Researcher: The target is the Glc-family PTS system N-acetylglucosamine-specific IIB component from Actinomycetes.

Target sequence: MSQAADILAALGGAQNVVEIEPCITRLRTEVRDPSLVDERALRAAGAHGVLTSGDVVQVVLGPTADVVASDIDDLL

Starting antibody Fv, each chain numbered sequentially: VH: EVQLVQSGAEVKKPGASVKVSCKASGYTFTEYGIHWVRQAPGQGLEWIGGIAPLWGYTIYRRKFQGRVTMTADTSTSTVYMELSSLRSEDTAVYYCARKRRGAFAYWGQGTLVTVSS VL: DVQVTQSPSSLSASVGDRVTITCRSSQSLQFSPSTNRLSWYLHKPGKAPQLLIYEASKRASGVPDRFSGSGSGTDFTLTISSLQPEDFATYYCMQNYARPATFGQGTKVEIK

Backbone model:
């Protein structure tokens, strides 16, 4: 499975993700249910950090964030 | 070479259902969403819905919710769109298209569905 | 849902004319700092739509360089620098930033 597919699964799957956008080195996501987000799986998929505030989950990926965001969007 | 090949034209009566297939080839089927767009005579393009083949996750335009079902068969690299309770206004050409970078570069050839008494 | 509105609905032009079609979105389509999820299509009766421009400004493979796209955020433009006989068609913009994807109502370009 691709890094994009792994990250999407760790965010609770396609059904849980409302919005995804890159922000410099972070993947900024809006999710329906933040309790479905698996931070350990996100780190295993290559996240350097995970920042959660309400329904917004930011996944720190570094300089490839734009490419990964686009790859996740292509899956859908 | 990426190709999307759709099933042939259909003639249906009001109240019936239609199931259109879209067979994909030339790429890894599960890496891209497949979406459906139609055009009724004299009308513009209308997005119906899409499916993420890797998970079978679907999103439908609200006006079709409850009447449309999309499925994917990864063993045959084929997506299906079924539209039920057909009306005359559902007469249209139905297209499948592959999404990449927010756009549809590859389209099926289209399937004419005619709904008439 | 995000609305996209095209202008004009139709136009007549001669071969060689510069044609401009606009698309306005009810909300920003910016996906990343340099990309917008706005695309342009050419559609002729009996054929599948043809992608012309993706990410607001990038020409799709095989599309002649007389076609160009510009704009960002909510305001986008398709320009045909020198209209050719084969460009007689209906043109659509589409946003695919927010679900559901939505098309503009179309712009019919007729040759005088």
């Amino acid at each position: 499975m691709s890094q994009a597919a792994d990250i999407l699964a760790a965010l609770g799957g396609a059904q849980n993700v409302v919005e995804i956008e890159p922000c410099i080195t972070r993947l900024r996501t809006e999710v329906r249910d933040p309790s479905l987000v698996d931070e350990r799986a996100l780190r295993a998929a290559g996240a350097h950090g995970v920042l959660t505030s309400g329904d917004v989950v930011q996944v720190v990926l570094g300089p490839t964030a734009d490419v990964v965001a686009s790859d996740i969007d292509d899956l859908l | 070479e990426v190709q999307l090949v759709q099933s042939g034209a259909e003639v249906k009566k009001p109240g019936a259902s239609v199931k259109v297939s879209c067979k994909a080839s030339g790429y890894t089927f599960t890496e891209y969403g497949i979406h459906w767009v139609r055009q009724a005579p004299g009308q513009g393009l209308e997005w119906i819905g899409g499916i993420a083949p890797l998970w079978g996750y679907t999103i439908y335009r609200r006006k079709f919710q409850g009447r449309v079902t999309m499925t994917a068969d990864t063993s045959t690299s084929t997506v299906y769109m079924e539209l039920s309770s057909l009306r005359s206004e559902d007469t249209a050409v139905y297209y499948c298209a592959r999404k990449r970078r927010g756009a549809f570069a590859y389209w099926g050839q289209g399937t004419l569905v005619t709904v008439s008494s | 849902d995000v609305q996209v509105t095209q202008s004009p609905s139709s136009l007549s032009a001669s071969v060689g004319d510069r044609v401009t079609i606009t698309c306005r979105s009810s909300q920003s389509l910016q996906f990343s700092p340099s990309t917008n999820r706005l695309s342009w299509y050419l559609h002729k009766p009996g054929k599948a739509p043809q992608l012309l421009i993706y990410e607001a400004s990038k020409r799709a493979s095989g599309v002649p360089d007389r076609f160009s796209g510009s704009g960002s955020g909510t305001d986008f433009t398709l320009t045909i620098s020198s209209l050719q006989p084969e460009d007689f068609a209906t043109y659509y913009c589409m946003q695919n930033y927010a679900r559901p994807a939505t098309f503009g109502q179309g712009t019919k370009v007729e040759i005088k």

Modeller: All the structures and binding effects here come from computation rather than measurement.

Researcher: What does heavy-chain Trp55Ala + Lys99His + Gly102Lys with light-chain Phe31Val do in the first round?

Modeller: It is predicted to diminish binding greatly. Heavy-chain Lys99 in CDR-H3 gives up its salt bridge and hydrogen bond to target Asp73, although the new Lys102 forms a replacement bridge. Shrinking the aromatics removes heavy-chain packing against target Leu8, Ala14 and Leu75, and light-chain packing against target Pro22, Ala69 and Ser70. One relocated charge apparently cannot cover those losses.

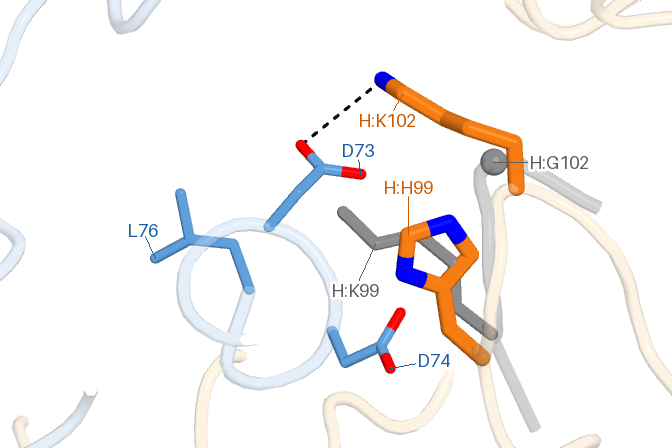
Heavy-chain Lys99His + Gly102Lys near target Asp73, Asp74 and Leu76, with old side chains gray, new ones orange and target residues blue. Here and below, any dashes link polar atoms that lie close in one sampled model; the text goes by what most predictions agree on, which may be fewer bonds.

Researcher: What about heavy-chain Arg100His with light-chain Phe31Leu?

Modeller: That is a poorer predicted binder. Heavy-chain Arg100 rests against target Asp74, which histidine only grazes. In CDR-L1, light-chain Leu31 keeps target Pro22 but loses Ala69 and Ser70, suggesting that a broad ring spans this strand and helix better.

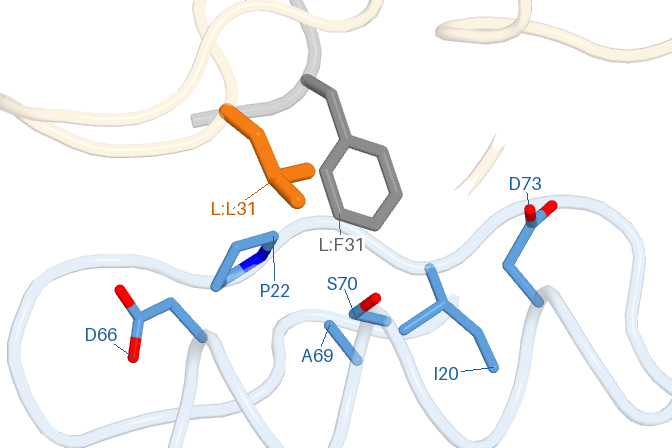
Light-chain Phe31Leu beside target Pro22, Ala69 and Ser70.

Researcher: And heavy-chain His35Phe with light-chain Arg37Gly?

Modeller: The pair is expected to hurt badly, and no reliable bound structure emerges. In the baseline, heavy-chain His35 hydrogen-bonds to the backbone of target Leu76, while light-chain Arg37 bonds to target Ser70 and pairs with Asp73. Neither replacement side chain can supply those polar interactions.

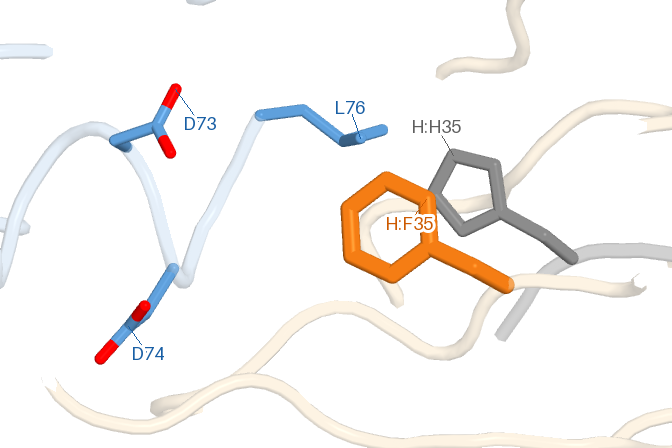
Heavy-chain His35Phe near target Asp73, Asp74 and Leu76.

Researcher: How does heavy-chain Arg100Gly with light-chain Asn96Leu fare?

Modeller: It is inferior by the score. Glycine loses most of the heavy-chain arginine's contact with target Asp74 and may loosen CDR-H3. Light-chain position 96 has no lasting target contact before or after, though an indirect effect remains possible.

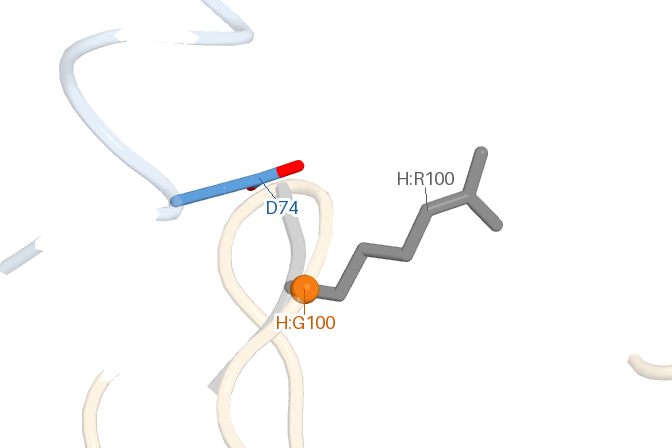
Heavy-chain Arg100Gly beside target Asp74.

Researcher: What comes of heavy-chain Tyr32Asn + Ala52Trp + Trp55Tyr with light-chain Arg37Leu?

Modeller: A much poorer predicted binder, whose placement on the target is uncertain. Light-chain Leu37 cannot form a salt bridge with target Asp73, and heavy-chain Asn32 lacks the ring that lay against target Asp74. In CDR-H2, tryptophan may crowd the spot where heavy-chain Ala52 meets target Leu76, but no single cause is isolated.

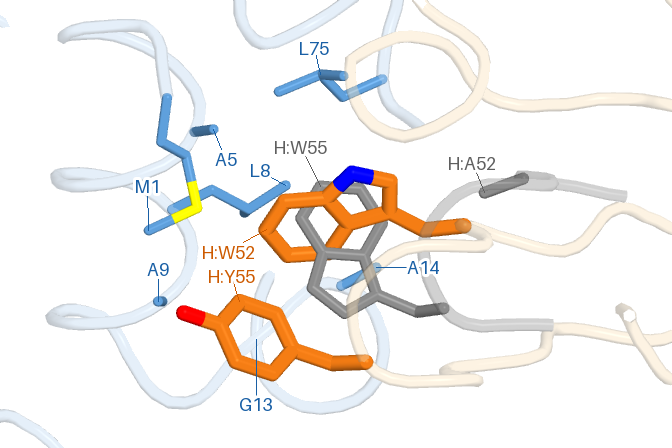
Heavy-chain Trp55Tyr + Ala52Trp near target Leu8, Ala14 and Leu75.

Researcher: What happens with light-chain Pro33Asp + Asn36Ser?

Modeller: It is predicted to diminish binding sharply. Neither original residue holds a steady target contact. Light-chain Asp33 now touches target Pro22, but light-chain Phe31 loses target Ala69, light-chain Arg37 loses its bond to target Ser70, and heavy-chain Arg100 loses its packing with target Asp74. The substitutions may reshape CDR-L1 and disturb its neighbours.

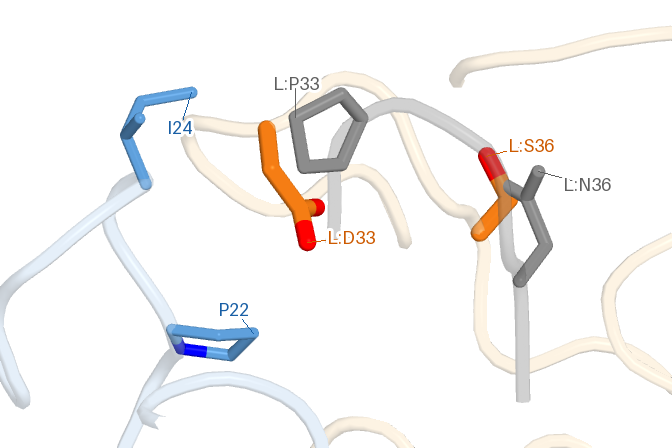
Light-chain Pro33Asp + Asn36Ser near target Pro22 and Ile24.

Researcher: And heavy-chain Arg100Leu with light-chain Tyr97Leu?

Modeller: It is about level by the score, so the baseline stays. Light-chain position 97 loses its hydrogen bond to target Glu19, and heavy-chain Leu100 only brushes target Asp74. Meanwhile, heavy-chain Arg101 gains a salt bridge to target Asp71 and a bond to the Ser70 backbone, which may compensate.

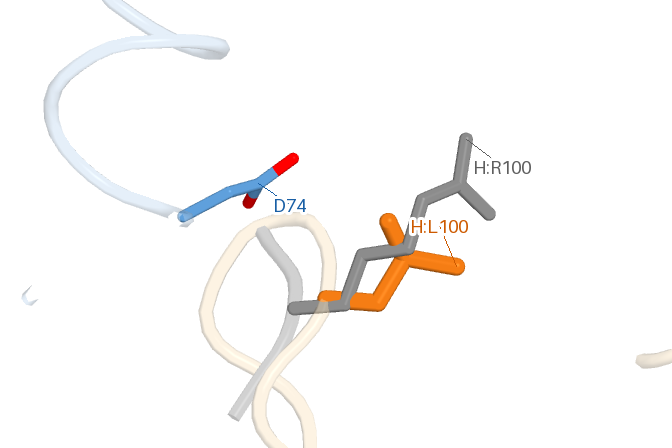
Heavy-chain Arg100Leu beside target Asp74.

Researcher: How about heavy-chain Gly33Val + Arg100His with light-chain Ser32Arg + Tyr97Asn?

Modeller: This set is far inferior by the score and yields no trustworthy complex. Heavy-chain Gly33 in CDR-H1 normally makes a backbone-to-backbone hydrogen bond with target Asp74. Branched valine might obstruct that close approach, although the other substitutions could also contribute.

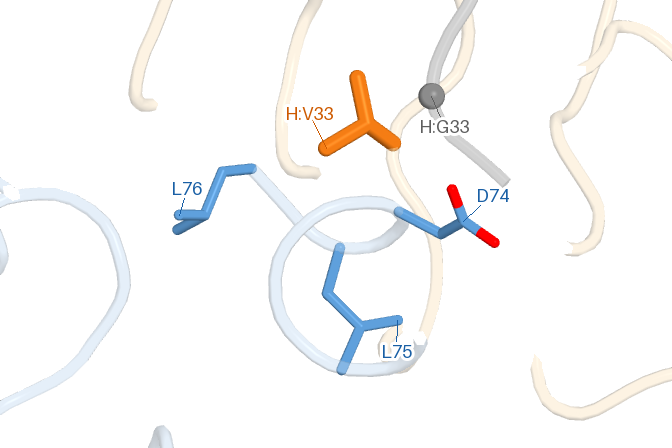
Heavy-chain Gly33Val near target Asp74, Leu75 and Leu76.

Researcher: What is the effect of heavy-chain Tyr32His + Gly33Pro + Lys99Thr with light-chain Arg37Ser?

Modeller: It is expected to hurt severely. The bound arrangement is unresolved, so the explanation rests on chemistry. Both salt-bridge partners of target Asp73 disappear, and proline, lacking an amide hydrogen, may disrupt the heavy-chain backbone bond to target Asp74.

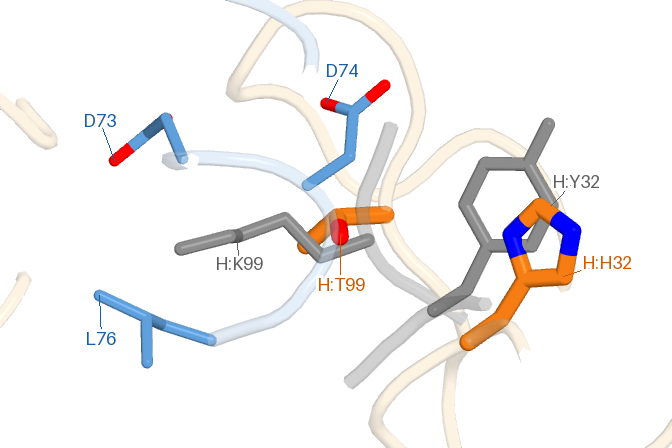
Heavy-chain Lys99Thr + Tyr32His overlaid on the baseline pose, with target Asp73, Asp74 and Leu76.

Researcher: What about heavy-chain Pro53Val + Trp55Phe?

Modeller: That is predicted to boost binding and becomes the baseline. Heavy-chain Phe55 keeps target Leu8 and Ala14, trading Leu75 for Ala9 and Gly13. Heavy-chain Val53 lightly touches target Leu75, where proline had no regular contact. The smaller ring may sit better against this largely nonpolar patch, but either substitution could be responsible.

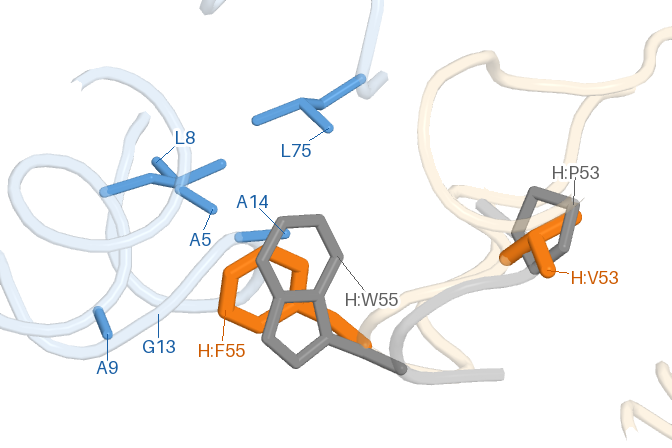
Heavy-chain Trp55Phe + Pro53Val with target Leu8, Ala9, Gly13, Ala14 and Leu75.

Researcher: From there, how does heavy-chain Gly33Phe + Arg101Glu with light-chain Phe31His + Tyr97Leu do?

Modeller: It is a far poorer predicted binder and cannot be placed reliably. Heavy-chain Gly33 and Arg101 both bond through their backbones to target Asp74, so the changes plausibly bring crowding and charge repulsion. Light-chain Leu97 also lacks the hydroxyl for the baseline's bonds to target Glu19 and Glu21.

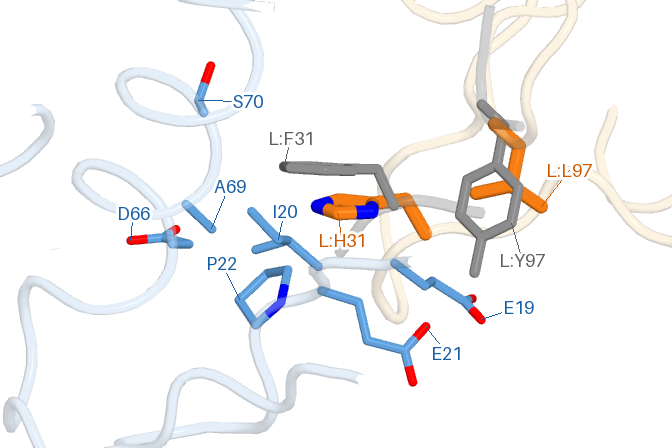
Light-chain Phe31His + Tyr97Leu overlaid on the baseline pose, with target Glu19, Glu21, Pro22 and Ala69.

Researcher: And heavy-chain Glu31Ser + Gly33Ala + Thr58Pro with light-chain Pro33Glu?

Modeller: This combination is expected to help, and all four substitutions join the baseline. Heavy-chain Ala33 preserves the backbone bond to target Asp74 and adds packing against Leu76. Heavy-chain Ser31 skims target Asp74 and Leu75 as glutamate did, perhaps with less repulsion. The other two positions make no sustained target contact either way. The added methyl is a plausible explanation, but it is not tested alone.

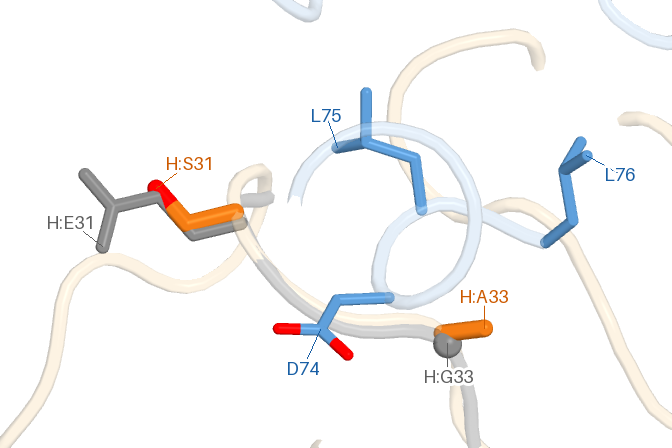
Heavy-chain Gly33Ala + Glu31Ser near target Asp74, Leu75 and Leu76.

Researcher: What does heavy-chain Thr30Trp + His35Phe give?

Modeller: A design inferior by the score. Heavy-chain position 30 goes from grazing target Leu75 to lying against Met1. Heavy-chain Phe35 touches target Leu76 but cannot make histidine's bond to its backbone, and heavy-chain Ala52 loses that leucine. The extra nonpolar contact seems a poor exchange.

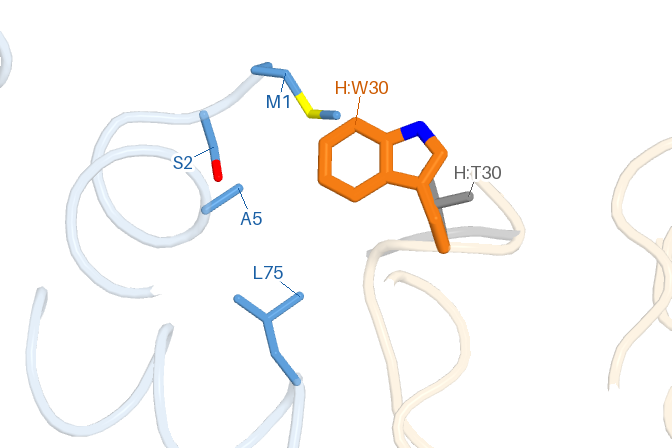
Heavy-chain Thr30Trp near target Met1, Ser2, Ala5 and Leu75.

Researcher: How about heavy-chain Leu54Asp with light-chain Arg37Pro?

Modeller: Binding is predicted to diminish steeply. Heavy-chain Leu54 lies against target Met1 and Ala5 in the baseline, and charged aspartate abandons that nonpolar patch. Light-chain Pro37 loses the links to target Ser70 and Asp73, while light-chain Phe31 exchanges target Ala69 and Ser70 for Glu21. A new hydrogen bond from light-chain Asn96 to target Asp73 appears insufficient.

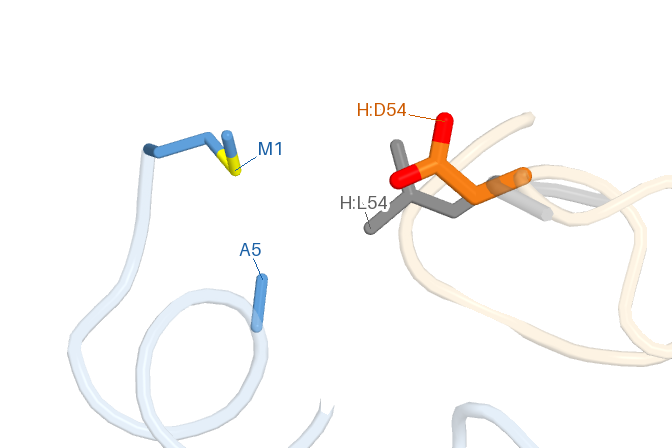
Heavy-chain Leu54Asp beside target Met1 and Ala5.

Researcher: What happens with heavy-chain Tyr32Arg + Ala52Val + Arg100Lys and light-chain Tyr97His?

Modeller: Together they are expected to hurt greatly. Heavy-chain Arg32 adds a salt bridge to target Asp74, and heavy-chain Val52 reaches target Ala14 and Leu75 besides Leu76. However, heavy-chain Phe55 loses target Gly13 and Ala14, possibly displaced by the valine. Heavy-chain Lys100 hardly reaches target Asp74, and light-chain His97 drops tyrosine's bond to target Glu21. New contacts can come at the cost of existing ones.

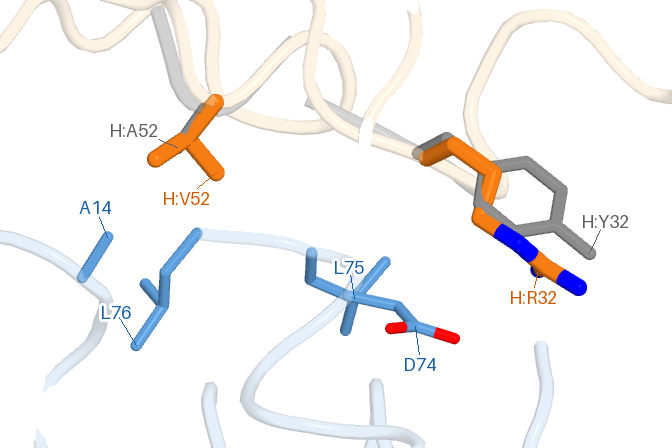
Heavy-chain Ala52Val + Tyr32Arg with target Ala14, Asp74, Leu75 and Leu76.

Researcher: And heavy-chain Tyr32Arg + Phe55Tyr?

Modeller: That is a poorer predicted binder. Heavy-chain Arg32 again pairs with target Asp74, and heavy-chain Tyr55 replaces packing on target Ala9 with a bond to its backbone. Yet heavy-chain Leu54 loses target Met1 and Ala5. The polar gains may not repay that loss and the cost of shedding water.

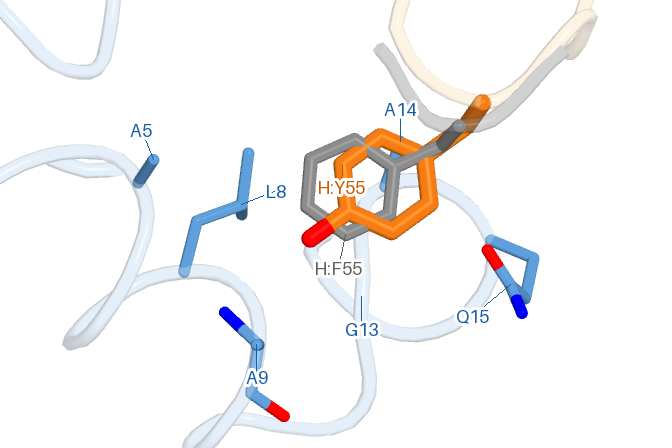
Heavy-chain Phe55Tyr near target Leu8, Ala9, Gly13 and Ala14.

Researcher: How does heavy-chain Ala33Arg + Phe55Tyr fare?

Modeller: It is far inferior by the score, with no dependable binding geometry. Heavy-chain Tyr55 allowed a defined complex in the previous round, so suspicion falls on the arginine, probably too large for the space where alanine meets target Asp74 and Leu76.

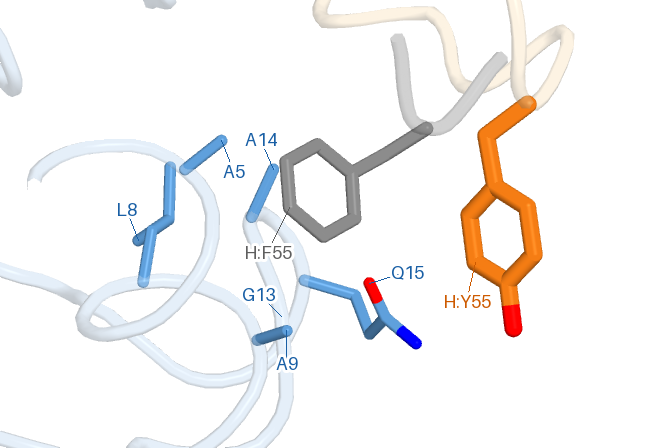
Heavy-chain Phe55Tyr overlaid on the baseline pose, with target Leu8, Ala9, Gly13 and Ala14.

Researcher: Which design is best overall?

Modeller: The one carrying heavy-chain Glu31Ser + Gly33Ala + Pro53Val + Trp55Phe + Thr58Pro and light-chain Pro33Glu. It is a far better predicted binder than the start, with a confidently modelled interface.

Its sequence: VH: EVQLVQSGAEVKKPGASVKVSCKASGYTFTSYAIHWVRQAPGQGLEWIGGIAVLFGYPIYRRKFQGRVTMTADTSTSTVYMELSSLRSEDTAVYYCARKRRGAFAYWGQGTLVTVSS VL: DVQVTQSPSSLSASVGDRVTITCRSSQSLQFSESTNRLSWYLHKPGKAPQLLIYEASKRASGVPDRFSGSGSGTDFTLTISSLQPEDFATYYCMQNYARPATFGQGTKVEIK

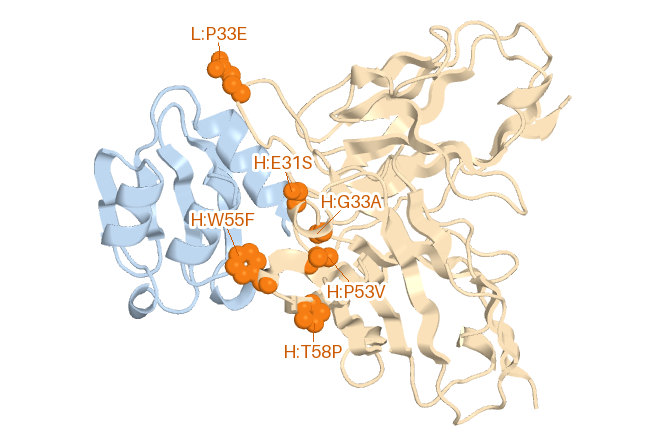
The final complex, with the target pale blue, the binder pale orange and side chains that differ from the start as orange spheres.

Researcher: What does this target want from a binder?

Modeller: The predictions favor positive side chains around target Asp73, supplied by heavy-chain Lys99 and light-chain Arg37. Along target Asp74 to Leu76, they favor a close heavy-chain fit: small alanines at 33 and 52, a hydrogen-bonding His35, packing from Tyr32 and Arg100, and a backbone bond from Arg101.

Nonpolar heavy-chain Leu54 and Phe55 cover the target's N-terminal patch, with heavy-chain Tyr57 against target Ala14 and Gln15. Aromatic light-chain Phe31 spans target Pro22 and the helix around Ser70. Light-chain Arg99 bonds to the backbone of target Val17 and Val18, and light-chain Tyr97 to target Glu21, although replacing that tyrosine and heavy-chain Arg100 together with leucines is roughly neutral in the starting design.

Because every round combines substitutions, individual preferences remain inferences. On that basis, the predictions favor avoiding anything bulkier than alanine at heavy-chain 33 or 52, removal of the charges paired with target Asp73, and new polar contacts that cost the nonpolar packing of CDR-H2.